Designing a nanobody against a DUF1801 domain-containing protein

The target was a DUF1801 domain-containing protein from a Microbacteriaceae bacterium: MRKLERDEAELYFDLIPKSQAEVLLDLRARLVKLAKAEEDLIISYQLPTIRVEGKNFLAFAAWKDFYSIYLLSGRLGEFIADELTQGDLDKSTLRFAWNERVTDKTLKLLIKAKKEELAAKAR

The starting nanobody, numbered sequentially along its chain, was: QVQLVESGGGLVQAGDSLRLSCAASGRTSSIQTSAWFRQAPGKEREFVAAILKIDGSTYYADSVRGRFTISKDNAKNTVNLRMNSLKSEDTAIYYCAATNVPLVDDDDFEDIIDYWGQGTQVTVSS

All structures and binding outcomes here were computed, and none was measured.

The first candidate made two replacements in the binder's CDR3, P102→D and D114→R. P102 had rested against target L47, W63 and Y70, while D114 had contacted target K91 and hydrogen-bonded to S92. In two words, the prediction was much worse. No reliable pose emerged. Aspartate probably suited the hydrophobic patch poorly, and arginine may have repelled the target lysine.

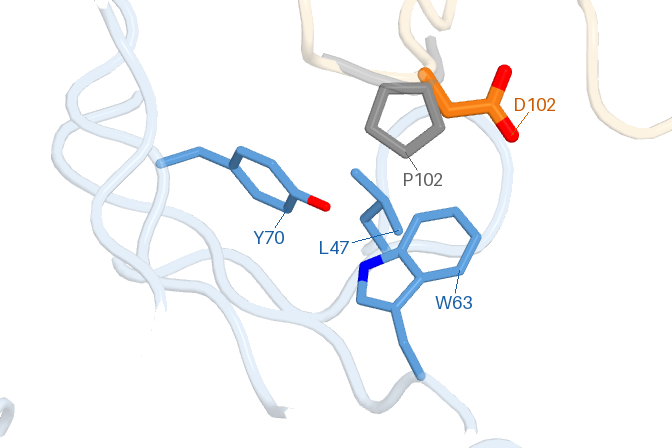
P102→D, laid onto the earlier design's pose, beside target L47, W63 and Y70, with the old side chain gray, the new orange and the target blue. Dashes in these pictures mark polar contacts in a single prediction; the text goes by what most predictions agree on, which may be fewer bonds.

Next came Y59→R in CDR2, with N100→D and L103→Y in CDR3. Y59 had grazed target Y45, N100 had hydrogen-bonded to target D90, and L103 had contacted target L47. This candidate was predicted to bind less tightly than the starting design. R59 brushed target S44, and Y103 reached target L47 and L72. D100 formed a salt bridge with target R95 but sat near the like charge of D90, a plausible cost.

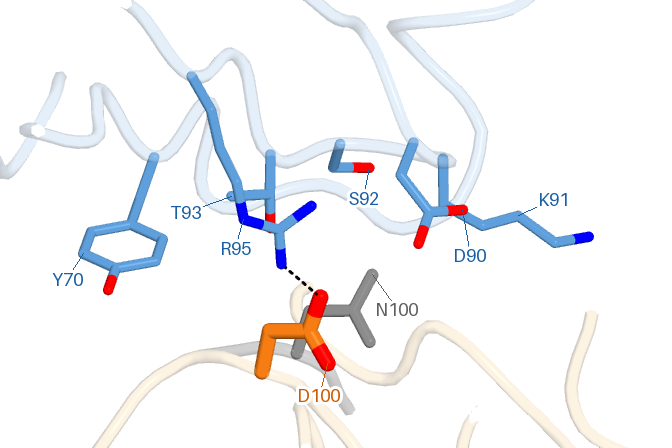
N100→D near target D90 and R95.

Another candidate combined Y59→D, P102→Y and D105→L, altering the light contact with target Y45, the contact with the hydrophobic patch, and a CDR3 hydrogen bond to target N56. Set against the working design, its predicted binding was far inferior. It had no trustworthy pose. Tyrosine may have been too bulky to stand in for proline, though any of the replacements could have contributed.

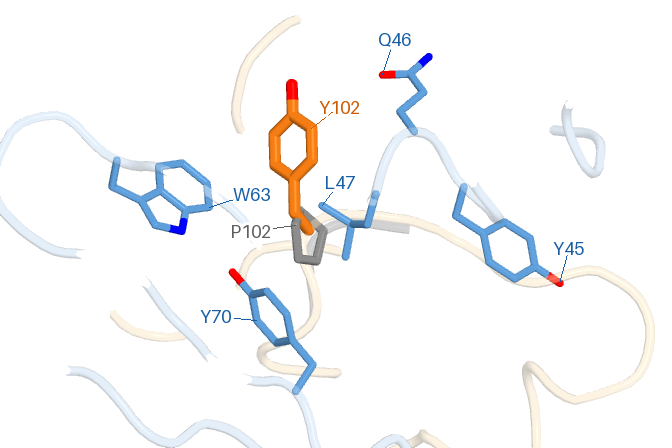
P102→Y near target L47, W63 and Y70.

D106→R, D111→G and I113→V all lay in CDR3. D106 had hydrogen-bonded to target M1, D111 had made a backbone hydrogen bond to target G74 and a salt bridge to K121, and I113 had skimmed G74. Together they were expected to leave binding about the same, so the working design stood. R106 only brushed target M1, but G111 kept the backbone bond. Binder D108 took over the salt bridge, perhaps compensating.

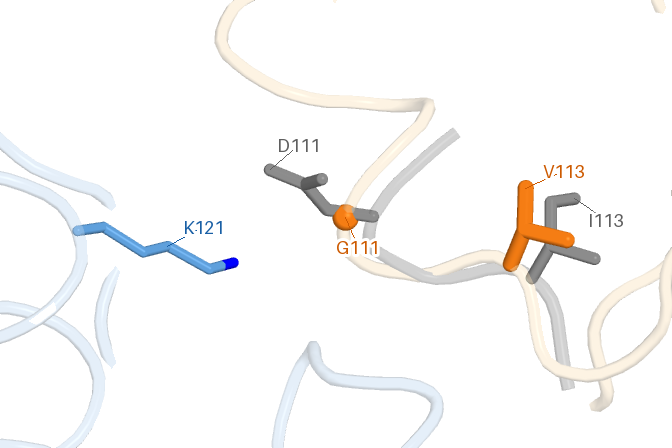
D111→G and I113→V, with target K121.

N100→L removed the amide that had hydrogen-bonded to the side chain and backbone of target D90. Under this replacement, predicted binding was better, and the candidate became the working design. Leucine lay against target D90 and K91, and binder D107 gained a salt bridge to target K3, while binder D114 and Y115 lost hydrogen bonds. Filling this site with a larger, uncharged side chain apparently outweighed those losses.

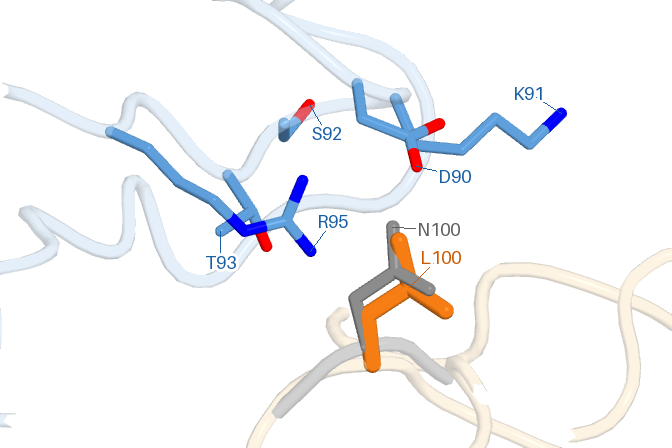
N100→L beside target D90 and K91.

V101→L and D105→S changed the CDR3 residues that had contacted target Y70 and hydrogen-bonded to N56, respectively. The computed verdict was strongly detrimental. No dependable pose was found, so contacts could not explain the result, but leucine may have crowded the target tyrosine.

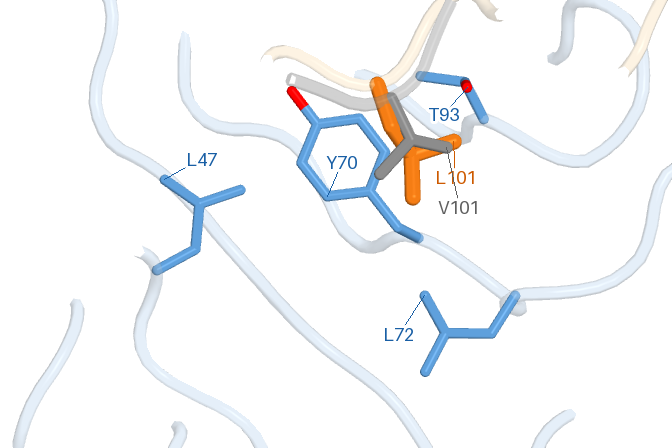
V101→L near target L47, Y70 and L72.

V101→I was paired with D114→Q, at the residues touching target Y70 and K91. The short version of the prediction was far worse. Again the pose was uncertain. Both candidates that lengthened residue 101 had fared badly, suggesting limited room, although losing the negative charge beside the target lysine could also have mattered.

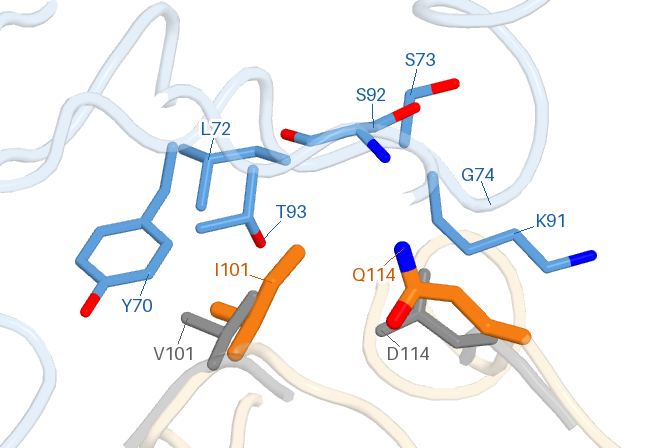
V101→I and D114→Q near target Y70, K91 and S92.

D107→S and D111→Q removed the CDR3 acids that had paired with target K3 and K121. The modelled complex bound about as tightly as the working design, which was retained. S107 made no lasting contact. Q111 kept the backbone bond to target G74, touched S73, and hydrogen-bonded to E117, K121 and the L72 backbone. Those gains may have offset the lost salt bridges.

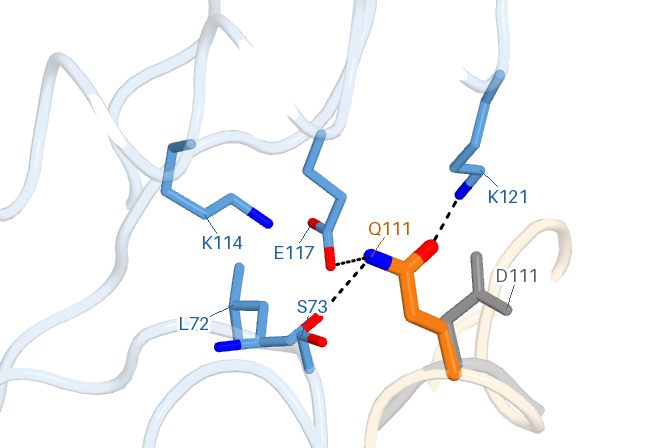
D111→Q among target L72, S73, E117 and K121.

P102→I and D111→E altered the proline on the target's hydrophobic patch and the acid paired with target K121. Compared with the working design, predicted binding was much poorer. No credible pose resulted. Since glutamate preserved the charge at a position that had tolerated other changes, losing proline was the likelier cause. Its ring restrains the backbone, which isoleucine cannot do, however hydrophobic.

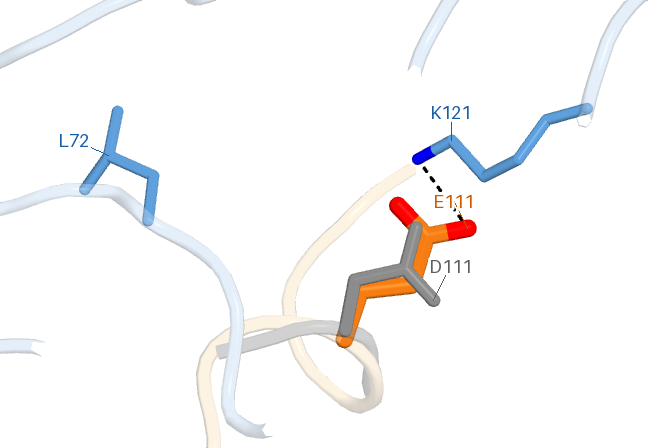
D111→E near target L72 and K121.

V101→P and D114→E revisited the contacts with target Y70 and K91. The pair was expected to tighten binding, and both were carried into the working design. P101 still met target Y70, while the longer E114 hydrogen-bonded to target T93 and the S92 backbone. In CDR1, R27 gained a salt bridge to target D88 and S30 a hydrogen bond to R95, although binder L103 and D105 lost contacts. A stiffer loop and a longer reach were both plausible explanations.

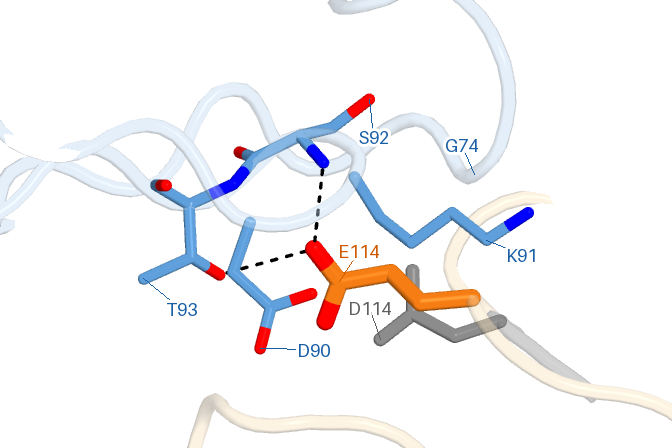
D114→E beside target K91, S92 and T93.

L52→D changed a CDR2 residue with no consistent target contact, and P102→A trimmed the proline on the hydrophobic patch. With these, predicted binding was far worse. The pose could not be established. Even a small nonpolar residue seemed an inadequate substitute for proline, though the new charge at 52 may have contributed.

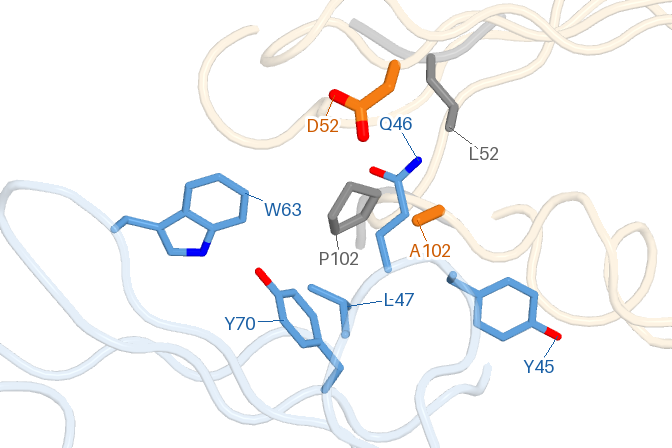
P102→A and L52→D, with target Y45, L47, W63 and Y70.

The next candidate carried R27→N, L52→M and P101→V. R27 had paired with target D88 while lying near the like-charged R95, L52 had made no stable contact, and P101 had touched target Y70. The computed effect was detrimental. V101 kept that contact, but N27 merely grazed target D90, M52 brushed Q46, and binder S30 lost its hydrogen bond. Weaker CDR1 anchoring or a looser CDR3 could have been responsible.

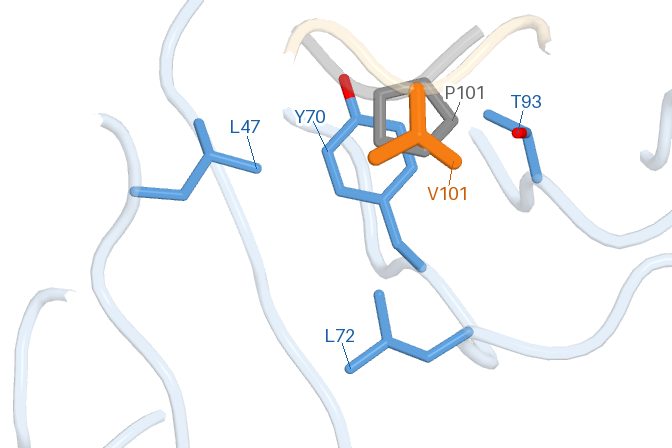
P101→V near target Y70.

D55→P in CDR2 came with L100→V and Y115→D in CDR3. D55 had lacked a regular partner, L100 had contacted target D90 and T93, and Y115 had lain against target D90 and K91, hydrogen-bonding to the former. Put briefly, the prediction was much worse. V100 retained only target T93, D115 formed a salt bridge with K91, and binder R27 and S30 lost their contacts. That new salt bridge apparently could not repay the lost coverage of target D90.

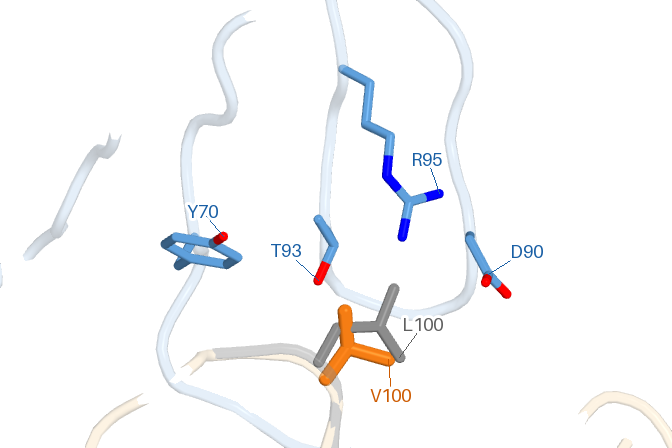
L100→V near target D90 and T93.

L52→G removed a side chain that had no persistent target contact. The candidate was predicted to bind about as tightly as the working design and was not adopted. Glycine made no lasting contact either. Other binder residues gained contacts with target Y45 and N56, while R27 lost its salt bridge, changes that seemingly balanced out.

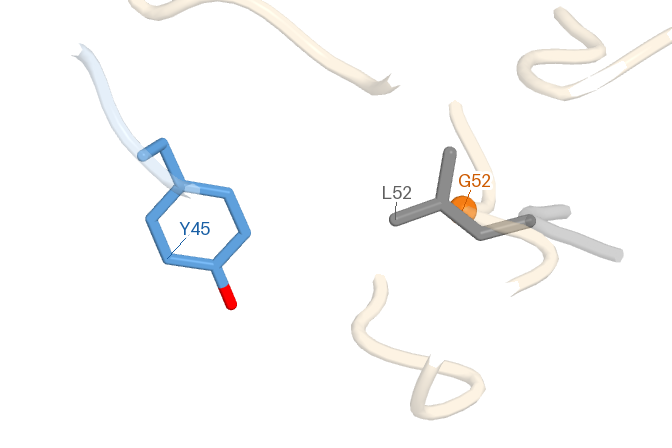
L52→G, with target Y45.

L100→H, L103→I and D105→P were tested together. L100 had contacted target D90 and T93, while L103 now only skimmed target L47 and L72, and D105 only grazed N56. Predicted binding was far superior to that of the working design, which this candidate replaced. H100 lay against target Y70, D90 and T93 and hydrogen-bonded to the latter two, plausibly combining leucine's bulk with asparagine's polarity. Binder I103 and D106 engaged target Y45, and binder V104 met Q46. P105 had no steady partner but may have shaped the loop. No replacement could be credited individually.

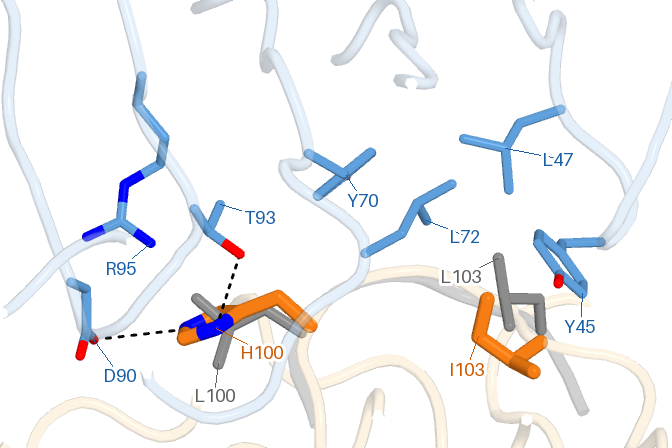
L100→H and L103→I among target Y45, Y70, D90 and T93.

D111→T removed the charge from the residue bonded to target G74 and K121. It was expected to make little difference to binding, and aspartate stayed. Threonine kept the backbone hydrogen bond to target G74, suggesting that the lost salt bridge had contributed little.

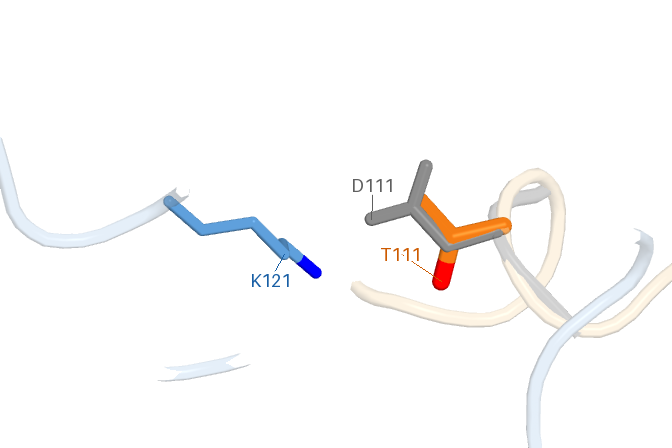
D111→T near target K121.

The best design overall carried N100→H, V101→P, L103→I, D105→P and D114→E. It had a confidently modelled interface and was predicted to bind far better than the start: QVQLVESGGGLVQAGDSLRLSCAASGRTSSIQTSAWFRQAPGKEREFVAAILKIDGSTYYADSVRGRFTISKDNAKNTVNLRMNSLKSEDTAIYYCAATHPPIVPDDDFEDIIEYWGQGTQVTVSS

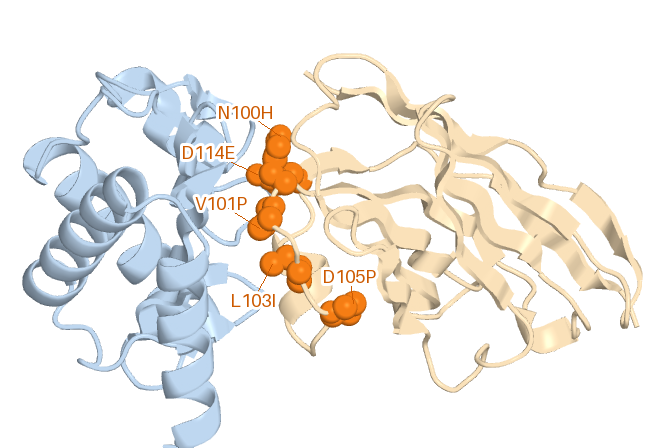
The final complex, with the target pale blue, the binder pale orange and the side chains that differ from the start as orange spheres.

Against this target, the predictions favored an interface carried mainly by CDR3. They favored a sizeable uncharged residue at binder position 100, with histidine able to both cover and hydrogen-bond to target D90 and T93. Compact prolines suited 101 and 102, against target Y70 and L47, and isoleucine suited 103, against target Y45. The favored designs also had glutamate at 114 and tyrosine at 115 along target residues 90 to 93, with R27 and S30 supporting from CDR1. Position 111 seemed to rely on its backbone bond to target G74 and tolerated several side chains.

The predictions disfavored replacing P102, lengthening residue 101, putting aspartate or valine at 100, and removing the acid at 114 or the tyrosine at 115. Each of those warnings came from combined replacements and remained an inference.